The starting design was a 121-residue nanobody modelled against the alpha-ketoglutarate-dependent dioxygenase AlkB from Actinomycetota, with all three CDRs resting on a largely helical surface. All structures here, and all verdicts on whether binding rose, fell or held, were computed rather than measured.

Target sequence: MTLFDRGDVRQLLPYDGEVWYHTDVFTLTEAREHLIALVDETPWESRNIVLFGREVPQPRLACWYGDRAYTYSGLTLEPRDFTPRLRELAEVAAGFADCSFNTVLANLYRDGHDSMGWHADDERELGSEPVIASLSFGAVRRFRFRHRESREVVEVALEPGSVLVMRGLTQHCWMHDLPKTTKVTEPRVNLTFRHIA

Starting binder: EVQLVESGGGVVQPGGSLRLSCAASGFISGIKFVYWYRQAAGIERELIARILTEGYIYYVDSVKGRFTISRDNSENTMYLQMNSLRAEDTGLYYCAAFSASRRLGIAEYYWGQGTLVTVSS

Computed backbone of the complex, before any changes:
């Protein structure tokens, strides 16, 4: 198809938000190089969150960068300075999102047993209509949006070298998750860029 | 309605050079990224060069060292300098651009119609 011979972008949500998904932003070779480098360079942390009065480990590893601390689920992440690689990737993210970012959360899903439960990025410090850019490297993983009222579900397979931009009412009207799977044995790194006031 | 327009294609001998230009037929706000694709007869369209930022310029292996992608600073004009041309470089060359503006609610890809390059002895 002639349209498939071009760079692809898809608006994923049918209403109450905007999620733009761009494939082939990096070639597979570039994406693999970023995966290897990010796995090696990042001081990955295994953190507990408080759930029902108990500390439980998060089902993934993470590292917080930027010029703001970030608190969720009783966990405060102290920031590190952007690396040269992260500064360059932030510029790419900023181009797709048409905004600047001052923080990034790096996430490592070691295999399909790692996951991210249903949530929204709706903290006050993110503003009323947050713009969030997510870069994906490594294994393909399912990513789901679920509308808070209609319960409609939209899914996308997050490919290596792709960029997902969430904006508009997305965080107010939809929740998202990354479910566990037994079909994936290889790691995925995600970089989630946000602007925190 | 606004489209990218390529120019600079033509017939050239092996070892020759061509410079392709790509400009919008009207105003495009917020051009962020620039791409060049090539389509040879009977083959799928192939990304051959891309510039996202100064730190992220891509060339397919078959053109590395021979082709240079660039964009004119404050203008919406993009270029592909093609040196040391070979017969296998023959094909239809397309430019594309990604434009984004939060203020205007724009996130779109624009495509050209292509310019033919023929490398023949």
């Amino acid at each position: 198809m002639t349209l498939f011979d071009r760079g692809d972008v898809r608006q994923l949500l049918p209403y109450d938000g905007e999620v733009w998904y761009h494939t082939d932003v990096f070639t597979l070779t570039e994406a693999r190089e970023h995966l290897i480098a990010l796995v090696d360079e990042t001081p990955w942390e295994s953190r507990n969150i408080v759930l029902f009065g108990r500390e439980v480990p998060q089902p993934r590893l993470a590292c917080w960068y930027g010029d703001r601390a970030y608190t969720y689920s009783g966990l405060t992440l102290e920031p590190r300075d952007f690396t040269p690689r992260l500064r360059e990737l932030a510029e790419v993210a900023a181009g797709f999102a048409d905004c600047s970012f001052n923080t990034v959360l790096a996430n490592l899903y070691r295999d399909g047993h790692d996951s991210m439960g249903w949530h929204a990025d709706d903290e006050r410090e993110l503003g009323s209509e947050p713009v969030i850019a997510s870069l994906s490297f490594g294994a393909v993983r399912r990513f789901r949006f679920r509308h808070r009222e209609s319960r409609e579900v939209v899914e996308v397979a997050l490919e290596p070298g792709s960029v997902l931009v969430m904006r508009g009412l997305t965080q107010h009207c939809w929740m998202h998750d990354l479910p566990k799977t037994t079909k994936v044995t290889e790691p995925r790194v995600n970089l989630t860029f946000r602007h925190i006031a | 309605e606004v489209q990218l327009v390529e120019s600079g294609g033509g017939v050239v001998q092996p070892g020759g050079s061509l410079r392709l230009s790509c400009a919008a037929s009207g105003f495009i706000s917020g051009i962020k990224f620039v791409y060049w694709y090539r389509q040879a007869a009977g083959i799928e369209r192939e990304l051959i060069a891309r510039i996202l930022t100064e730190g992220y310029i891509y060339y397919v292996d078959s053109v590395k060292g021979r082709f240079t992608i660039s964009r004119d600073n404050s203008e919406n004009t993009m270029y592909l300098q093609m040196n040391s041309l070979r017969a296998e470089d023959t094909g239809l060359y397309y430019c594309a651009a990604f434009s984004a503006s939060r203020r205007l609610g724009i996130a779109e890809y624009y495509w050209g119609q292509g310019t033919l390059v023929t490398v023949s002895s």

Numbering is sequential along each chain and follows no antibody scheme. In CDR1, Phe33 lay against target Gly95 and Phe96, and Lys32 formed a salt bridge with target Asp98. In CDR2, Leu52 and Tyr56 met target Phe26 and Val92, while Arg50 paired with target Glu30. CDR3 set Phe98 against target His22 and Phe96, with further contacts from its Arg102 and Tyr109.

The first mutant, Ala107Ser, changed a CDR3 residue that only grazed target Arg167. It was predicted to be beneficial and became the baseline. The serine lay against target Trp20, suggesting that a slightly larger side chain reached that surface better.

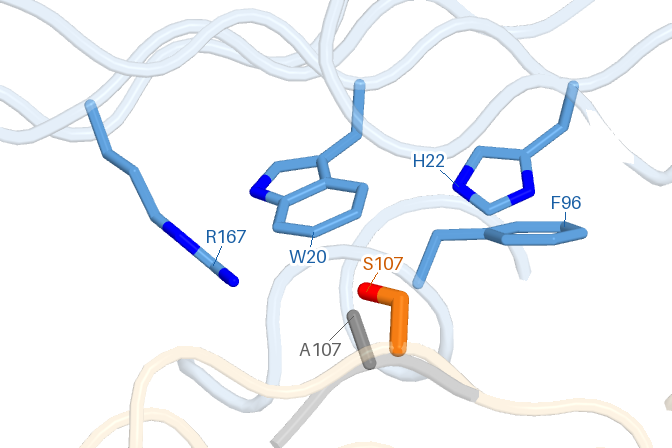
Ala107Ser near target Trp20 and Arg167, with the old side chain gray, the new one orange and target residues blue. Dashes in these pictures mark polar contacts in a single prediction; a bond that most other predictions lack is treated as absent in the text.

Thr53Leu replaced a CDR2 threonine that rested on target Glu91. The substitution was predicted to be neutral and was not kept. Leucine touched target Val92 as well as Glu91, but the added nonpolar contact apparently counted for little.

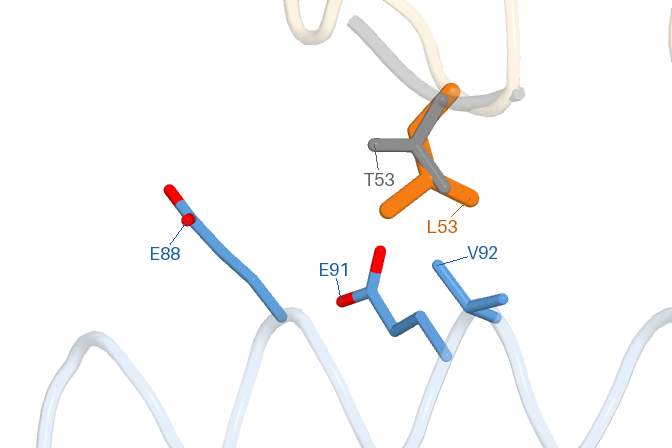
Thr53Leu beside target Glu88, Glu91 and Val92.

Tyr56Glu removed a CDR2 side chain that contacted target Phe26, His34 and Glu88 and, in this baseline, hydrogen-bonded to His34. The mutant ranked far lower. It could not be placed reliably, perhaps because a carboxylate suited neither the nonpolar Phe26 nor the acidic Glu88.

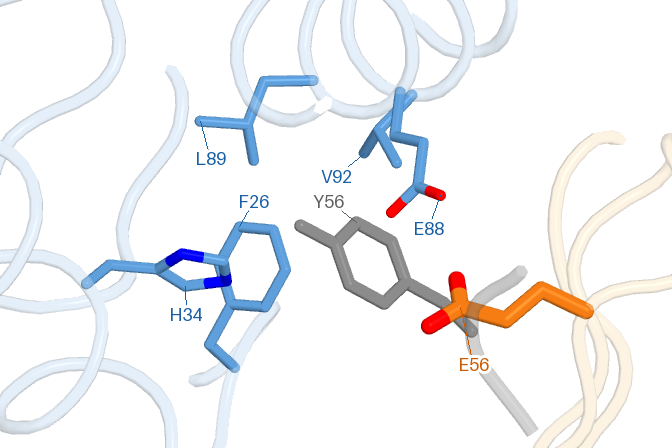
Tyr56Glu laid onto the baseline pose, near target Phe26, His34 and Glu88.

In CDR3, Arg102 leaned on target Asp98 and made a backbone hydrogen bond to it. Arg102Ile left the ranking about level, so arginine stayed. Isoleucine preserved both interactions, which suggested that they did not need a positive side chain.

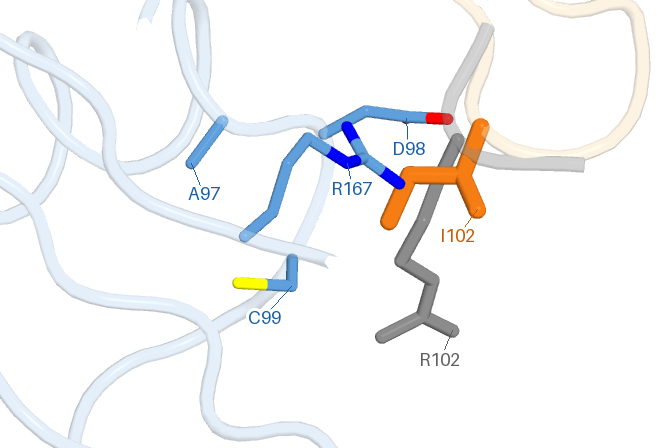
Arg102Ile beside target Ala97, Asp98 and Cys99.

Ser107Gly stripped away the side chain lying against target Trp20. This was expected to hurt, and serine remained. Glycine merely brushed target Val9, and binder Arg102 traded its backbone bond to target Asp98 for a salt bridge. New contacts from binder Ala100 and Ile106 apparently did not compensate for what may have been a looser loop.

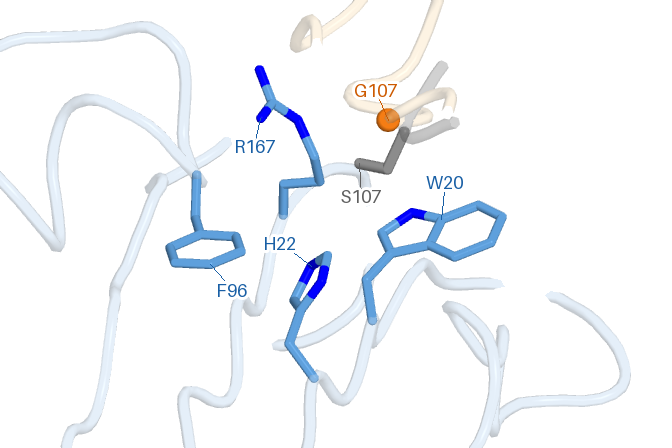
Ser107Gly near target Trp20, His22 and Arg167.

Tyr109Glu altered a CDR3 residue that now only skimmed target Gly7, His22 and Phe96. The prediction was neutral, and the baseline stood. Glutamate reached target Thr2 and Leu3, hydrogen-bonded to the Leu3 backbone and formed a salt bridge with target Arg10, while the binder framework also gained contacts nearby. These may have added little because chain ends are often mobile.

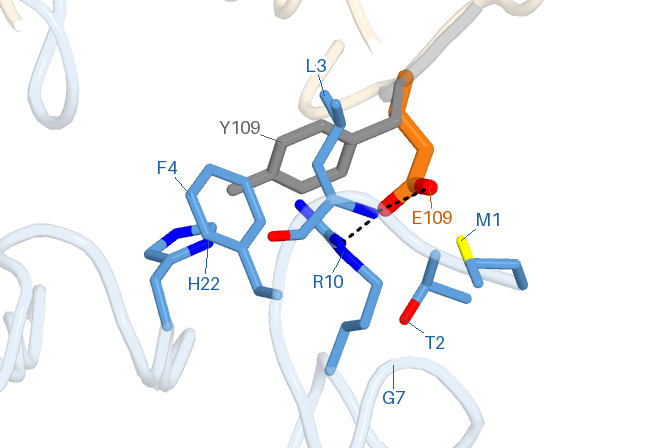
Tyr109Glu with target Thr2, Leu3, Arg10 and His22.

Tyr58Ser shortened a CDR2 residue resting on target Thr27. The mutant ranked about the same and was not carried forward. Serine hydrogen-bonded to target Glu30, and binder Tyr109 picked up target Asp8, possibly offsetting the loss of the ring.

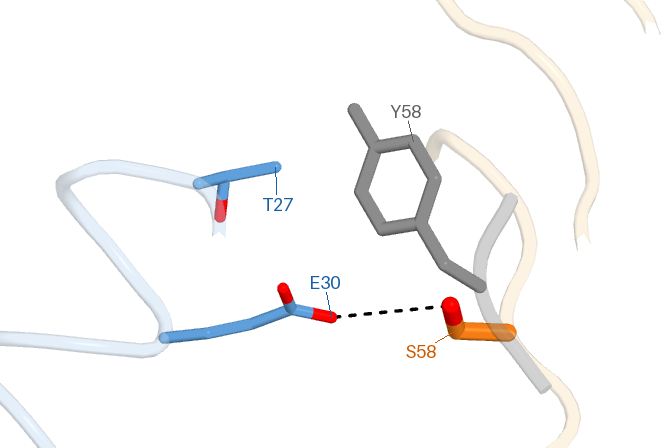
Tyr58Ser beside target Thr27 and Glu30.

Ala100Gly removed a CDR3 methyl group in light contact with target Gly95, Phe96 and Asp98. It was predicted to be deleterious. The binder shifted, glycine grazed only Asp98, and binder Arg102 lost its packing and backbone bond to that residue. Added flexibility may have unsettled the loop.

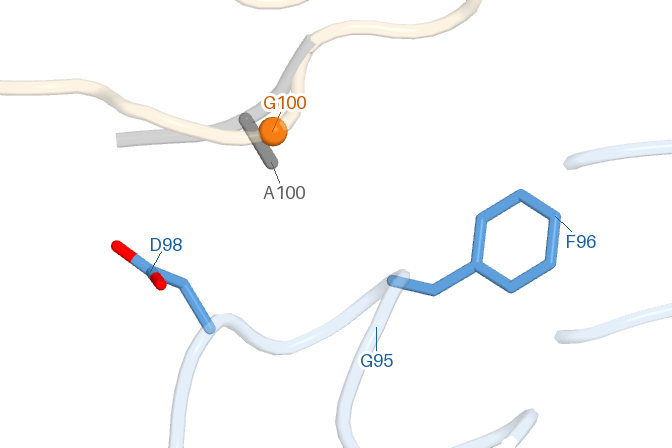
Ala100Gly near target Gly95, Phe96 and Asp98.

Phe33Leu exchanged the CDR1 ring covering target Gly95 and Phe96 for a branched side chain. The ranking fell sharply, and no dependable pose emerged. Hydrophobicity alone seemed insufficient here, perhaps because a flat ring fits better over the surface that a glycine leaves open.

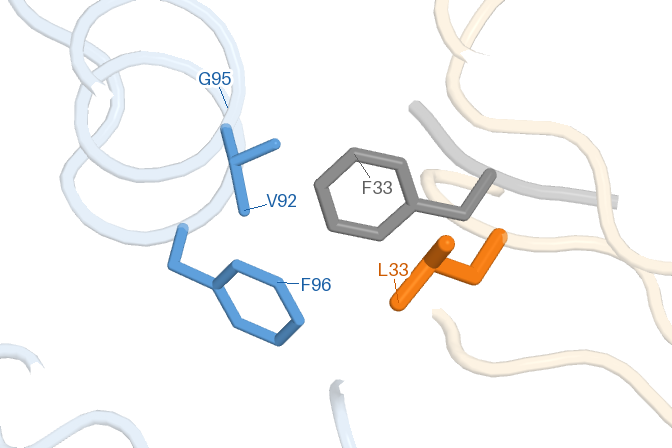
Phe33Leu with target Val92, Gly95 and Phe96.

Phe33Gly took the same ring off target Gly95 and Phe96 and left no side chain. This mutant ranked lower, so phenylalanine stayed. Glycine held no stable contact and the pose moved, again suggesting a need for the ring. The contacts did not explain why leucine had fared worse.

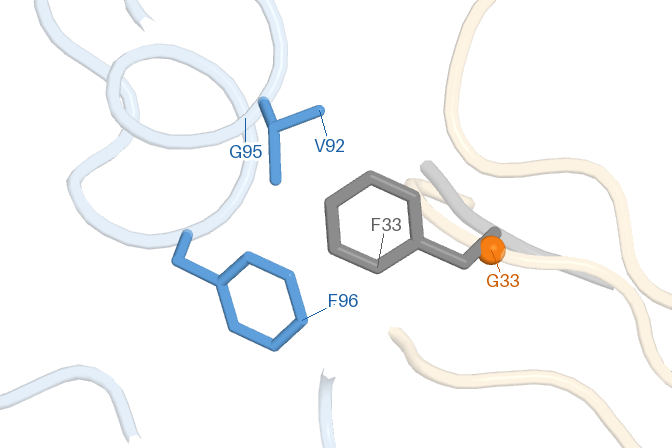
Phe33Gly with target Val92, Gly95 and Phe96.

Tyr58Glu put an acid in place of the ring on target Thr27. It was predicted to be strongly deleterious, and the binder's placement became uncertain. Since serine had been tolerated, repulsion from target Glu30 was a likelier cause than the missing ring.

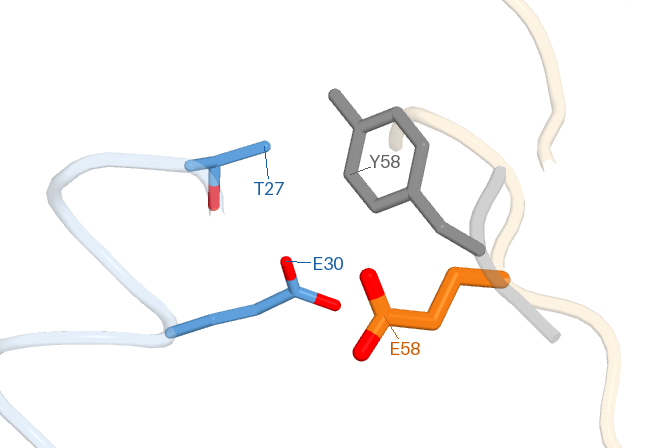
Tyr58Glu laid onto the baseline pose, beside target Thr27 and Glu30.

Tyr56Leu replaced the tyrosine that touched target Phe26 and Glu88 and hydrogen-bonded to target His34. The mutant ranked higher, and Leu56 joined Ser107 in the baseline. Leucine packed only against Glu88, so the contacts did not account for the gain. A compact, uncharged side chain may have suited this partly nonpolar site better than tyrosine or glutamate.

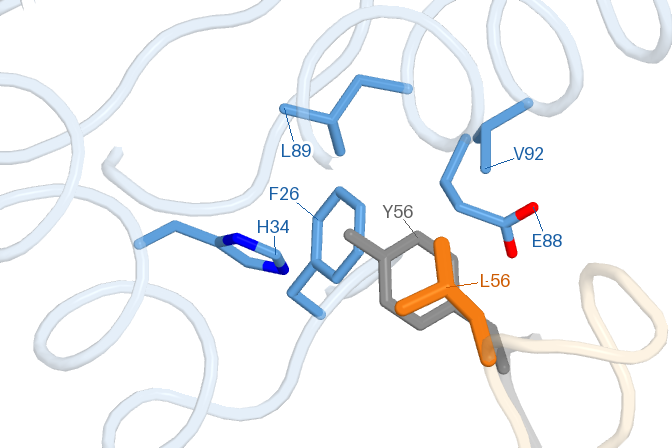
Tyr56Leu among target Phe26, His34, Glu88 and Val92.

Arg102Trp brought a bulky ring to the position touching target Asp98 and Cys99. It was expected neither to help nor to hurt and was set aside. Tryptophan contacted target Asp98 and Arg167, while binder Lys32 lost its packing against Asp98. The backbone bond survived, as with isoleucine, which probably explained the tolerance.

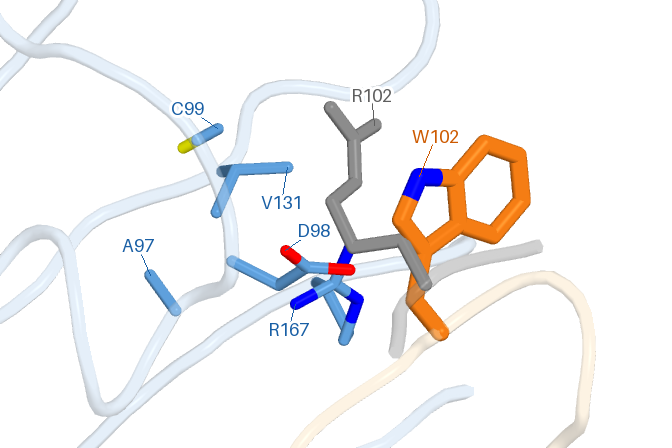
Arg102Trp near target Asp98, Cys99 and Arg167.

Tyr58Lys placed a positive charge where the ring now met both target Thr27 and Glu30. This ranked below the baseline. Lysine touched Glu30 without a salt bridge and lost Thr27, although binder Arg102 gained target Val131. Partly burying an unpaired charge may have carried a cost that serine avoided.

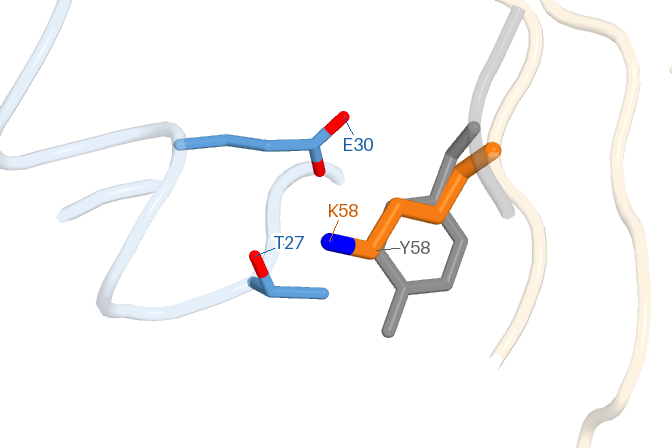
Tyr58Lys beside target Thr27 and Glu30.

Ser99Val changed a CDR3 residue with no consistent target contact. The substitution was expected to help and entered the baseline. Valine also stayed clear of the target, though framework Glu44 came to rest on target Leu3. The benefit was presumably indirect, perhaps from a branched side chain steadying the loop.

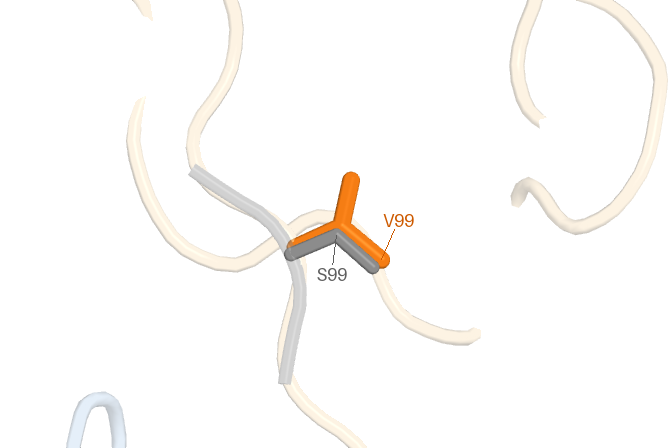
Ser99Val, with no target residue close enough to be drawn.

Ala100Ser added a hydroxyl to the residue skimming target Gly95, Phe96 and Asp98. With the ranking essentially unchanged, alanine was retained. Serine hydrogen-bonded to the Gly95 backbone, but binder Glu44 and Tyr109 let go of target Leu3 and Arg6, respectively, possibly cancelling the gain.

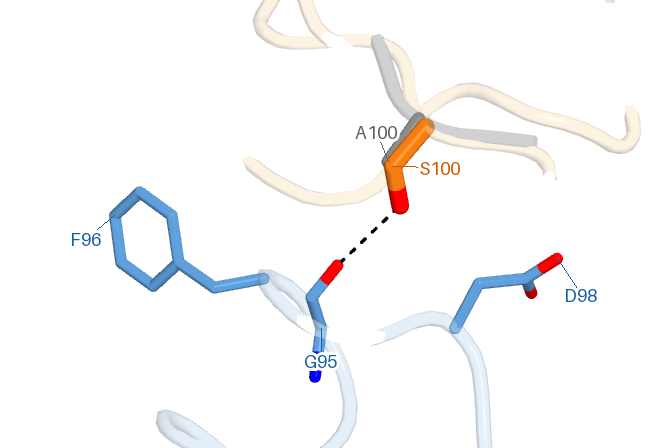
Ala100Ser near target Gly95, Phe96 and Asp98.

Thr53Arg lengthened a residue that now hydrogen-bonded to target Glu88 and rested on target Glu91. It was expected to hurt badly. Arginine contacted both acids and formed a salt bridge with Glu91, yet the hydrogen bonds from binder positions 53 and 55 to Glu88 disappeared, as did contacts with target Leu3 and Arg6. Given that leucine had been tolerated earlier, arginine may have been too long to fit.

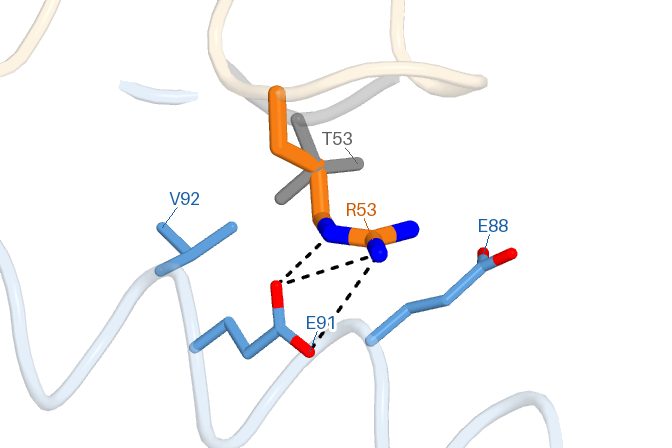
Thr53Arg beside target Glu88, Glu91 and Val92.

Leu52Thr put a smaller, more polar residue where CDR2 pressed against target Phe26 and Val92. The mutant ranked far below the baseline. Threonine only brushed target Glu91, and binder Glu44, Thr53 and Gly55 each lost an interaction, suggesting that leucine had anchored the loop on this hydrophobic patch.

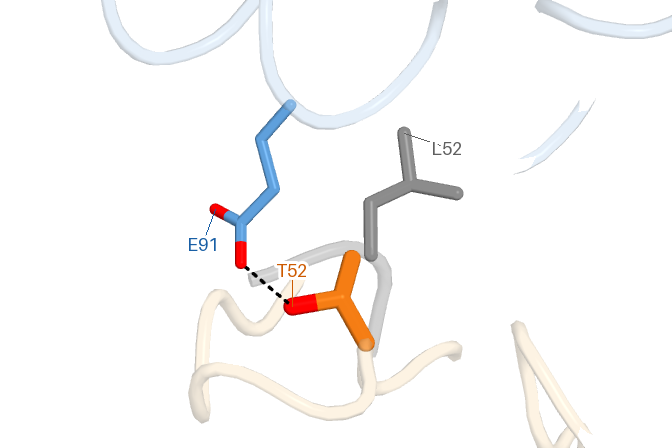
Leu52Thr near target Glu91, with the old binder laid onto the new pose.

The best design carried Tyr56Leu, Ser99Val and Ala107Ser. It ranked far higher than the start, and its interface was predicted with confidence.

Final binder: EVQLVESGGGVVQPGGSLRLSCAASGFISGIKFVYWYRQAAGIERELIARILTEGLIYYVDSVKGRFTISRDNSENTMYLQMNSLRAEDTGLYYCAAFVASRRLGISEYYWGQGTLVTVSS

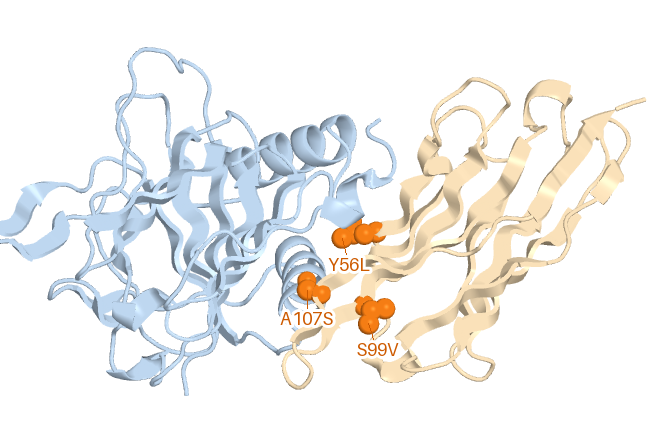
The final complex, with the target pale blue, the binder pale orange and side chains that differ from the start as orange spheres.

For this target, the predictions favored an interface carried by binder Phe33, aromatic over target Gly95 and Phe96, and binder Leu52, hydrophobic against target Phe26 and Val92. The salt bridges from binder Lys32 and Arg50 and the packing of binder Phe98 were present at both start and finish, but went untested. Elsewhere in the binder, the preferred residues were leucine at 56, valine at 99 and serine at 107. Position 53 accepted threonine or leucine, 58 tyrosine or serine, 100 alanine or serine, and 109 tyrosine or glutamate. Position 102 took very different side chains, all keeping the backbone bond to target Asp98.

The predictions disfavored shrinking binder positions 33 or 52, placing glycine at 100 or 107, and introducing charge at 53, 56 or 58, even a positive charge next to a target glutamate.